# Minibinder substitutions against a polymerase beta nucleotidyltransferase domain-containing protein

The target is a polymerase beta nucleotidyltransferase domain-containing protein.

Target sequence: MKDDLRREIESALREENFTLVKIILFGSRARGNHTSESDWDILIVVKEQLSPVKKRDIWLKIYRALHRKFPGNSFDIIIKSEQEFESEKSVVNTISSEAMKEGILL

Starting minibinder sequence: SELKEEIKEIFEAVKGLADSDFVEEFEEFYKDAKDEEEYLEALHFLRAIIRETFRELARKNKDKFDEAKKIYKESKNPVEYAKLMLELLQ

Predicted structure:
């Protein structure tokens, strides 16, 4: 499933002319203490800077793609630009820093 | 069904907070739902919309993030979750 997640996310981003930098699975599924009903906590880092409108647009497209391919799963998708991610990853208690500490690259 | 009524209740609560792009996409997603599996999938989408809306509205408020984590852990069902999140965001 993890390799399939990457393929779907990368495909959706490419269709919208975004450049995938990395995908980080974090949260309970990365720690290994999850249930079958646990969310998939996914941080997606793209090269391009994102206006709030563009972030919502690509968020919706990725969610629909994952829902279509992997029905019955609950996804918590977070999209950040590379600039946002790099600025946040060393700041305590940001999502980016938590993903760096426990995350699994997809 | 009971799940259908819960979705309706949650969605009415969300309409006042979520960006219109989310609302329109949910309506398109949900318009043809007709069985419990499709209703459950709609509920998952609605929860995701609530979480993303919270992130947009409360981006830099640490106290709201801590309370949102508590609401997520302690809520008994998605309707309760939506109502508590709406109160937090006001």
């Amino acid at each position: 499933m993890k390799d399939d997640l990457r393929r779907e996310i990368e495909s959706a981003l490419r269709e919208e002319n975004f450049t995938l930098v990395k995908i980080i699975l974090f949260g309970s599924r990365a720690r290994g203490n999850h249930t079958s009903e646990s969310d998939w906590d996914i941080l997606i880092v793209v090269k391009e800077q994102l206006s709030p409108v563009k972030k919502r647009d690509i968020w919706l497209k990725i969610y629909r793609a994952l829902h279509r391919k992997f029905p019955g799963n609950s996804f918590d998708i977070i999209i950040k630009s590379e600039q946002e991610f790099e600025s946040e990853k060393s700041v305590v208690n940001t999502i980016s820093s938590e993903a760096m500490k426990e995350g699994i690259l997809l | 069904s009971e799940l259908k009524e819960e979705i309706k209740e949650i969605f009415e609560a969300v309409k006042g907070l979520a960006d219109s792009d989310f609302v329109e996409e949910f309506e398109e997603f949900y318009k043809d739902a007709k069985d419990e599996e499709e209703y459950l999938e709609a509920l998952h989408f609605l929860r995701a919309i609530i979480r993303e809306t919270f992130r947009e509205l409360a981006r830099k408020n640490k106290d709201k993030f801590d309370e949102a984590k508590k609401i997520y852990k302690e809520s008994k069902n998605p309707v309760e979750y939506a109502k508590l999140m709406l109160e937090l965001l006001q």

All structures here are computed rather than measured, so every effect on binding is a prediction.

## 1. R47K and K69F

With R47K in binder helix 3 and K69F in helix 4, the modelled interface is essentially unchanged. The arginine only grazes target D39 and S74, and the lysine only grazes target E98. Neither replacement holds a steady contact, so little seems to be at stake here in this pose. The starting design stays.

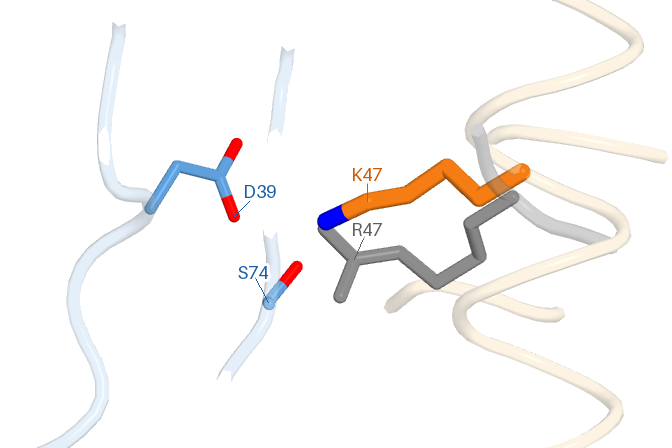
R47K near target D39 and S74, with the old side chain gray, the new one orange and target residues blue. Each close-up shows one of several predicted models, with close polar atoms joined by dashes; a bond that most other predictions lack is treated as absent in the text.

## 2. F22M and E56D

F22M in helix 2 and E56D in helix 3 are expected to reduce affinity sharply, and are dropped. Binder F22 rests against target R56, W59 and L60, while binder E56 forms a salt bridge with target R56. The variant cannot be placed reliably. Losing a rigid aromatic ring, shortening the acid, or both could be responsible.

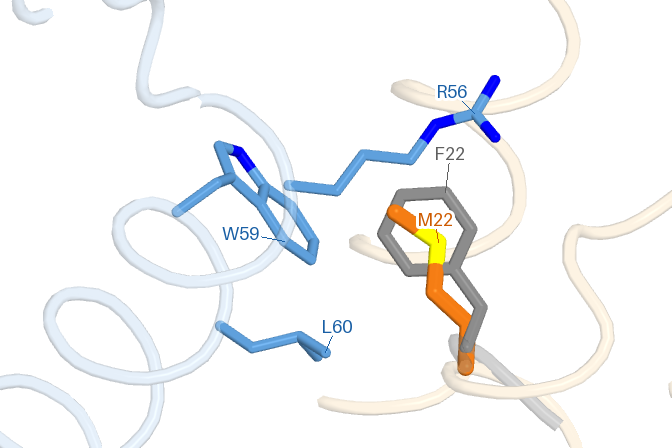
F22M beside target R56, W59 and L60.

## 3. F45K and R51N

The modelled interface deteriorates greatly with F45K and R51N, both in helix 3, and neither is kept. Binder F45 lies against target W59, L60 and Y63, and binder R51 pairs with target D39 and D76. No dependable pose emerges, plausibly because the pair brings charge to a hydrophobic patch and removes it from an acidic one.

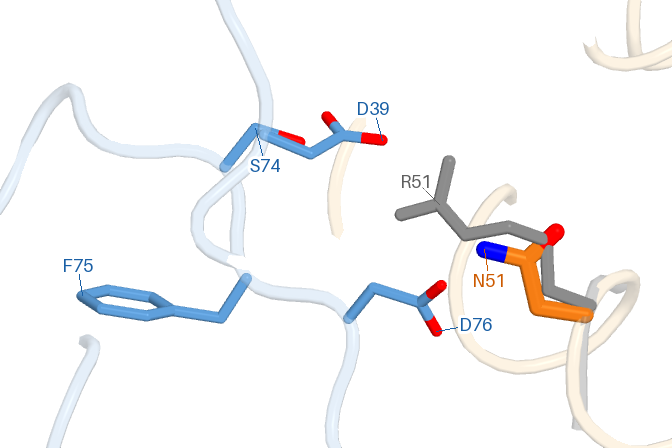
R51N near target D39, S74, F75 and D76, with the variant laid onto the earlier pose.

## 4. F29H and A48G

F29H in helix 2 and A48G in helix 3 are expected to reduce affinity, so the starting design remains. The histidine hardly reaches target H67, which the phenylalanine covers. The glycine makes a backbone hydrogen bond to target Y63 but lacks the methyl group that fits against target W59 and Y63. Reduced nonpolar contact may explain the decline.

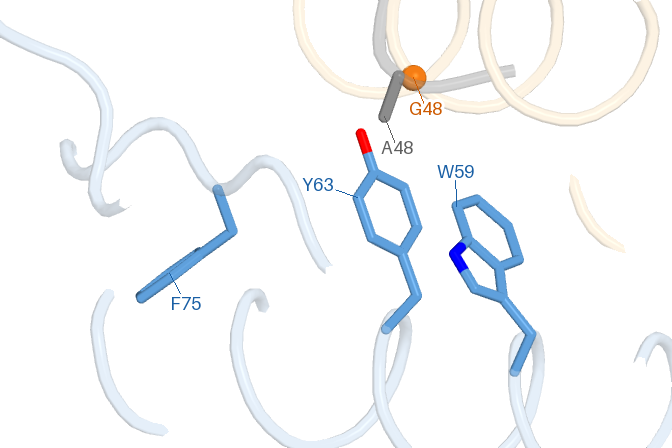
A48G beside target W59, Y63 and F75.

## 5. D21V and K69F

Combining D21V in helix 2 with K69F in helix 4 improves the modelled interface, giving a new best design so far. Valine replaces a salt bridge to target R56 with packing against that residue, whose long side chain offers nonpolar surface. Binder F69 has no steady contact, and binder E56 also loses its bridge to target R56. K69F brings no gain in design 1, which hints at the valine, but D21V is not tested alone.

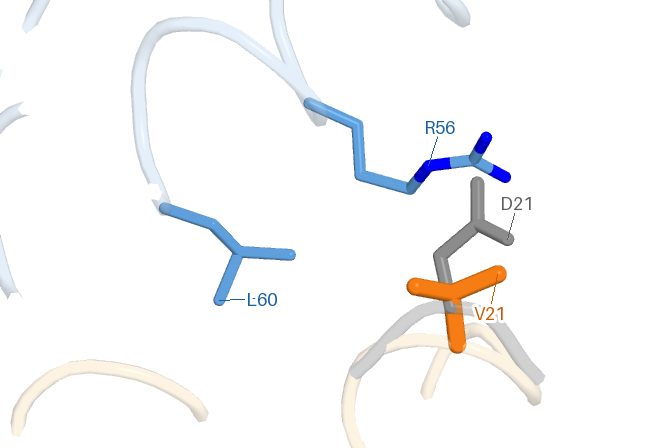
D21V beside target R56 and L60.

## 6. F22V and R55W

A large drop in predicted affinity follows F22V in helix 2 and R55W in helix 3. The smaller valine still touches target R56 and L60 but misses W59. The tryptophan gives up the arginine's salt bridge to target D76 and its contact with I78. New packing of binder F69 against target I95 and E98 apparently cannot compensate, and the pair is discarded.

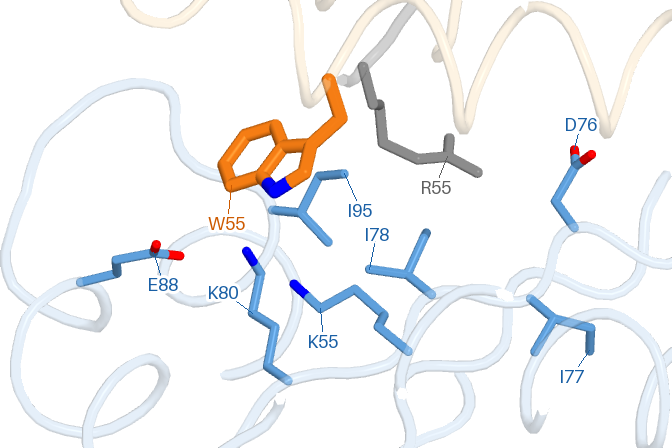
R55W near target K55, D76, I78 and I95.

## 7. F45Y and K73Q

With F45Y in helix 3 and K73Q in helix 4, the modelled interface deteriorates severely, so design 5 stands. The binder shifts, and the tyrosine meets target R56 and W59, leaving L60 and Y63. The glutamine loses only a marginal contact with target E98. The added hydroxyl may fit poorly in the phenylalanine's site, although its effect is not isolated.

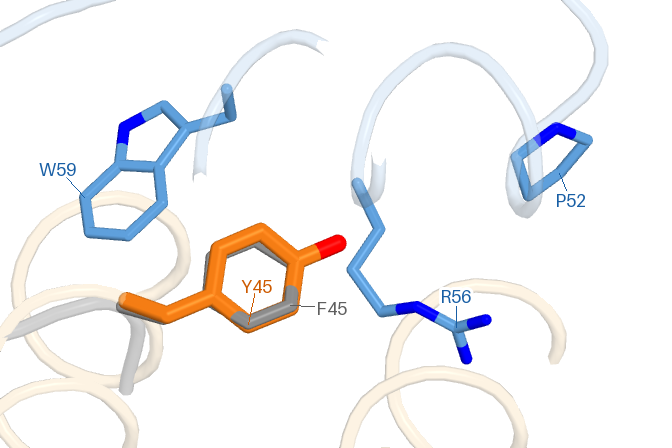
F45Y near target P52, R56 and W59, with the old binder laid onto the new pose.

## 8. E52S and E56R

E52S and E56R, both in helix 3, are expected to weaken binding greatly and are not retained. In the best design so far, binder E52 lies against target W59 and binder E56 pairs with target K55. The variant has no reliable pose. Serine offers the tryptophan less surface, and arginine probably repels the target's lysine.

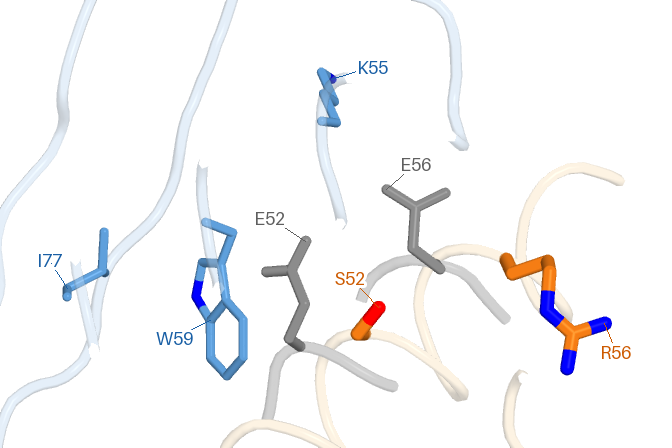
E52S and E56R near target K55, W59 and I77.

## 9. R55W and E56D

Pairing R55W with E56D in helix 3 makes the modelled interface much worse, and design 5 again stays. The original binder residues form salt bridges with target D76 and K55, respectively. No trustworthy pose remains to inspect, but tryptophan has no charge and aspartate has less reach, so both bridges may suffer.

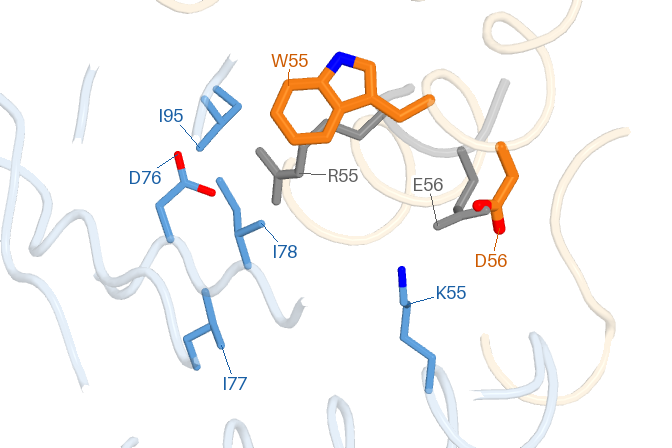
R55W and E56D near target K55, D76, I77, I78 and I95.

## 10. E41H and E52F

E41H and E52F in helix 3 are expected to enhance affinity, and both are carried forward. The histidine keeps the glutamate's packing against target H67 but loses its hydrogen bonds to H67 and the G72 backbone. The phenylalanine extends contact from target W59 to K55 and R56. An aromatic ring plausibly suits this surface of tryptophan and long basic side chains, though the gain belongs to the pair.

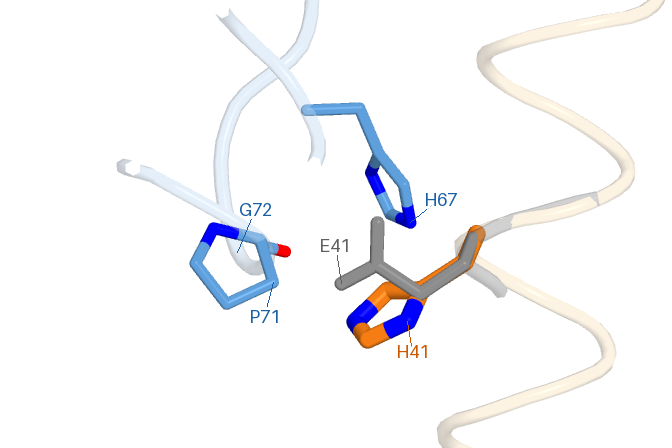
E41H beside target H67, P71 and G72.

## 11. S20P and Y72R

The modelled interface improves with S20P in helix 2 and Y72R in helix 4, making this the best design so far. Neither old residue has a steady contact at this stage, nor does the proline, and the arginine only brushes target F26, D76 and I95. Elsewhere, binder F29 gains target R64 and R68, and binder Y30 hydrogen-bonds to target H67, while binder H41, F45 and I49 lose some packing. Direct contacts do not explain the gain, which may be indirect.

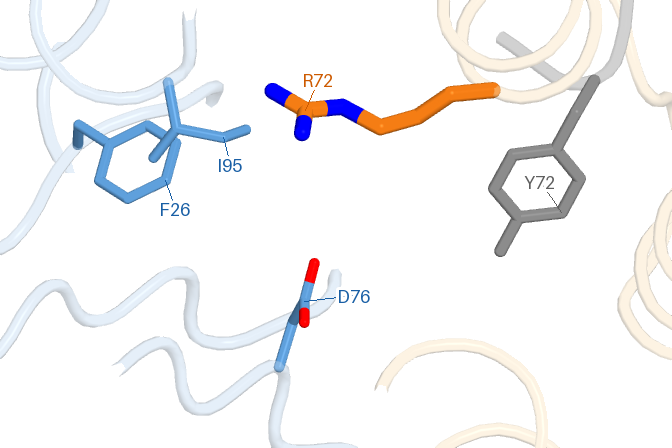
Y72R near target F26, D76 and I95, with the old binder laid onto the new pose.

## 12. H44F and R47K

H44F and R47K in helix 3 leave predicted affinity about level, so design 11 is retained. The phenylalanine covers target G72, N73 and S74 as the histidine does, losing only a hydrogen bond to the target P71 backbone. The lysine preserves the salt bridge to target D39 and hydrogen bond to S74 that binder R47 now makes. A ring and a positive charge seem sufficient at these respective positions.

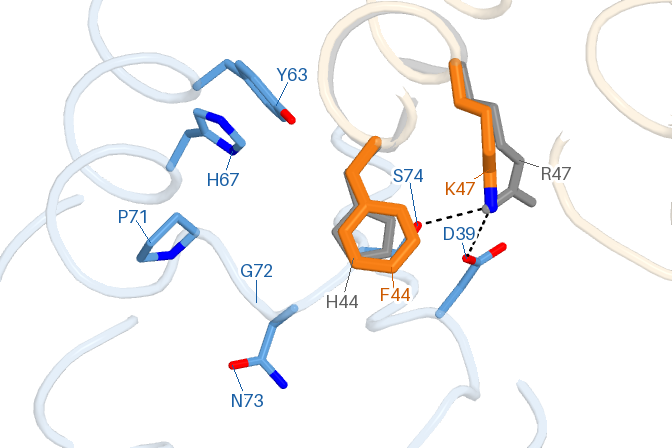
H44F and R47K near target D39, Y63, P71, G72, N73 and S74.

## 13. H44F and R51K

When H44F accompanies R51K in helix 3, the modelled interface deteriorates markedly, and the pair is rejected. The phenylalanine keeps its packing but loses the hydrogen bonds to target Y63 and P71. The lysine pairs with target D39 instead of D76 and loses the arginine's hydrogen bond to the target F75 backbone. Since design 12 tolerates H44F, the likelier cause is loss of arginine's branched head, which can engage an acid and a backbone together.

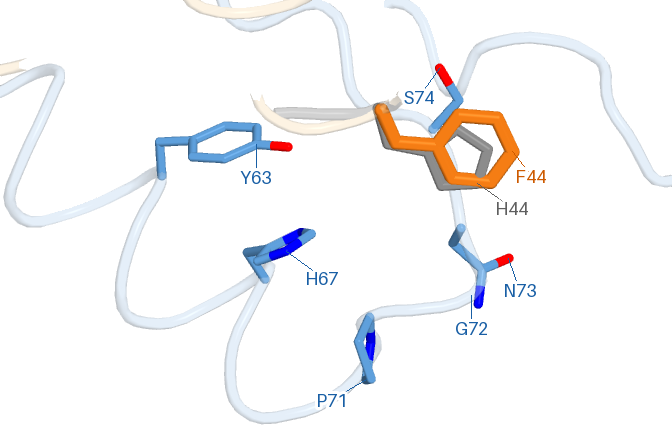
H44F beside target Y63, H67, P71, G72, N73 and S74.

## 14. Y30Q and A48W

Y30Q in helix 2 and A48W in helix 3 are expected to reduce affinity substantially, and neither is kept. The glutamine loses the tyrosine's packing and hydrogen bond with target H67. The binder moves, placing the tryptophan against target R56 and W59, and binder F22 loses target W59. The alanine's site between target W59 and Y63 is probably too tight for so large a ring.

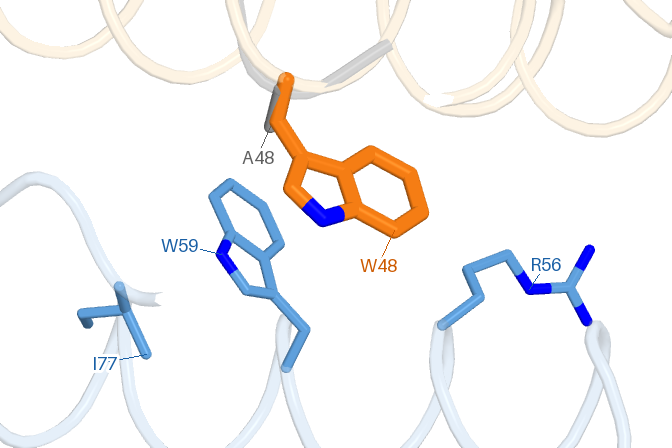
A48W near target R56, W59 and I77, with the old binder laid onto the new pose.

## 15. E25K and F52D

Predicted affinity falls steeply with E25K in helix 2 and F52D in helix 3, leaving design 11 in place. The variant cannot be positioned with confidence. Binder E25 touches target L60 and pairs with R64, which would likely repel a lysine. Aspartate also removes the ring that binder F52 sets against target K55, R56 and W59.

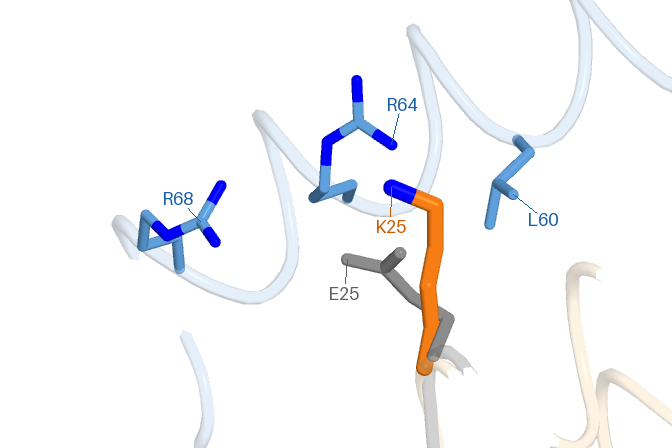
E25K near target L60, R64 and R68, with the variant laid onto the earlier pose.

## 16. R51W and R55K

R51W and R55K in helix 3 cause a major deterioration of the modelled interface and are set aside. Both arginines form salt bridges with target D76, whereas both replacements settle against target I78 and I95. The hydrogen bond to the target F75 backbone also disappears. Nonpolar contact appears to be a poor exchange for this charged network.

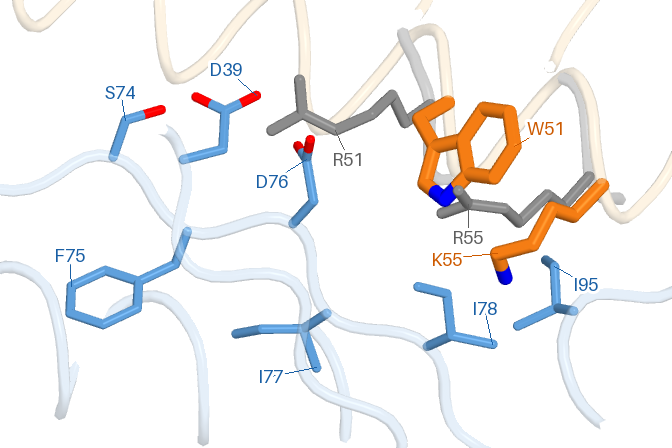
R51W and R55K near target D39, F75, D76, I78 and I95.

## 17. D19A and E25I

D19A, in the loop before helix 2, and E25I, within that helix, are expected to lower affinity considerably. The alanine scarcely contacts target R56, and the isoleucine still touches target L60 and R64, but the salt bridges to both arginines are gone. Binder F29 also loses target R64 and R68. This basic face seems to need some opposing charge, and design 11 stays.

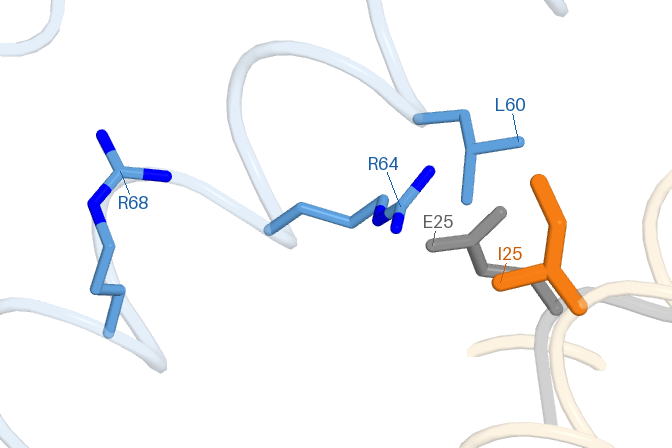
E25I beside target L60, R64 and R68.

## 18. D19E and V21I

The modelled interface holds roughly steady with D19E in the same loop and V21I in helix 2. The glutamate preserves the packing and salt bridge with target R56, while the isoleucine keeps R56 and also reaches target L60. Slightly longer side chains of the same character appear to be tolerated, but the pair is not adopted.

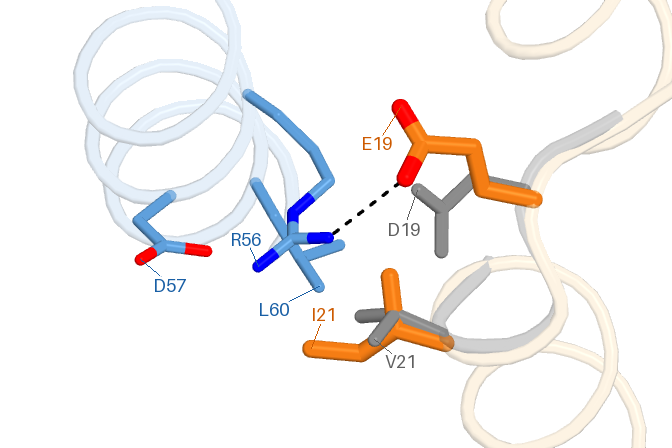
V21I and D19E near target R56, D57 and L60.

## 19. A48G and R72V

With A48G in helix 3 and R72V in helix 4, the modelled interface deteriorates sharply, and both are dropped. Glycine again trades packing against target W59 and Y63 for a backbone hydrogen bond to Y63, and valine loses the arginine's faint contacts. Binder K73 gains salt bridges to target D41 and D76, but binder Y30 leaves target H67 and binder R51 loses its bond to target F75. The echo of design 4 suggests that the alanine's methyl group matters.

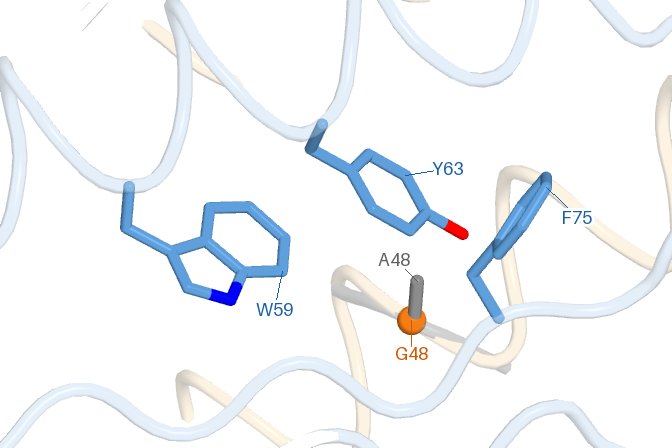
A48G beside target W59, Y63 and F75.

## What the predictions favor

Design 11 is the best overall, carrying S20P, D21V, E41H, E52F, K69F and Y72R. Its interface is modelled with confidence, and its expected affinity is far above that of the start.

Final sequence: SELKEEIKEIFEAVKGLADPVFVEEFEEFYKDAKDEEEYLHALHFLRAIIRFTFRELARKNKDKFDEAFKIRKESKNPVEYAKLMLELLQ

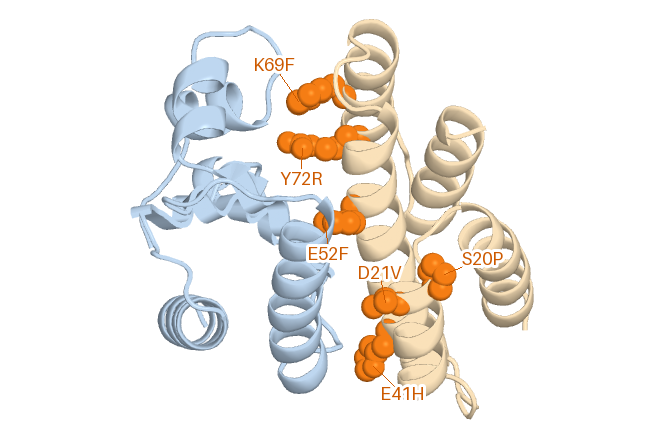
The final complex, with the target pale blue, the binder pale orange and side chains that differ from the start shown as orange spheres.

Because substitutions come in pairs, preferences at single positions are inferences. The predictions favor a nonpolar center over the target helix bearing R56, W59, L60 and Y63, supplied by binder F22, F45 and F52, a small alanine at 48, and valine or isoleucine at 21. Aromatic binder residues F29 and Y30 cover target H67, and histidine or phenylalanine at binder position 44 covers target G72 to S74.

Around this center, the predictions favor complementary charges: an acid at binder position 19 for target R56, and glutamates at 25 and 56 for target R64 and K55. Target D76 is best served by binder R51 and R55, whereas target D39 accepts arginine or lysine at binder position 47.

The models disfavor glycine or tryptophan at binder position 48, non-aromatic residues at 22, added polarity at 45 and small polar residues at 52. They also argue against replacing binder R51 or R55, even with lysine, shortening or reversing the acid at 56, and removing the acids at 19 and 25.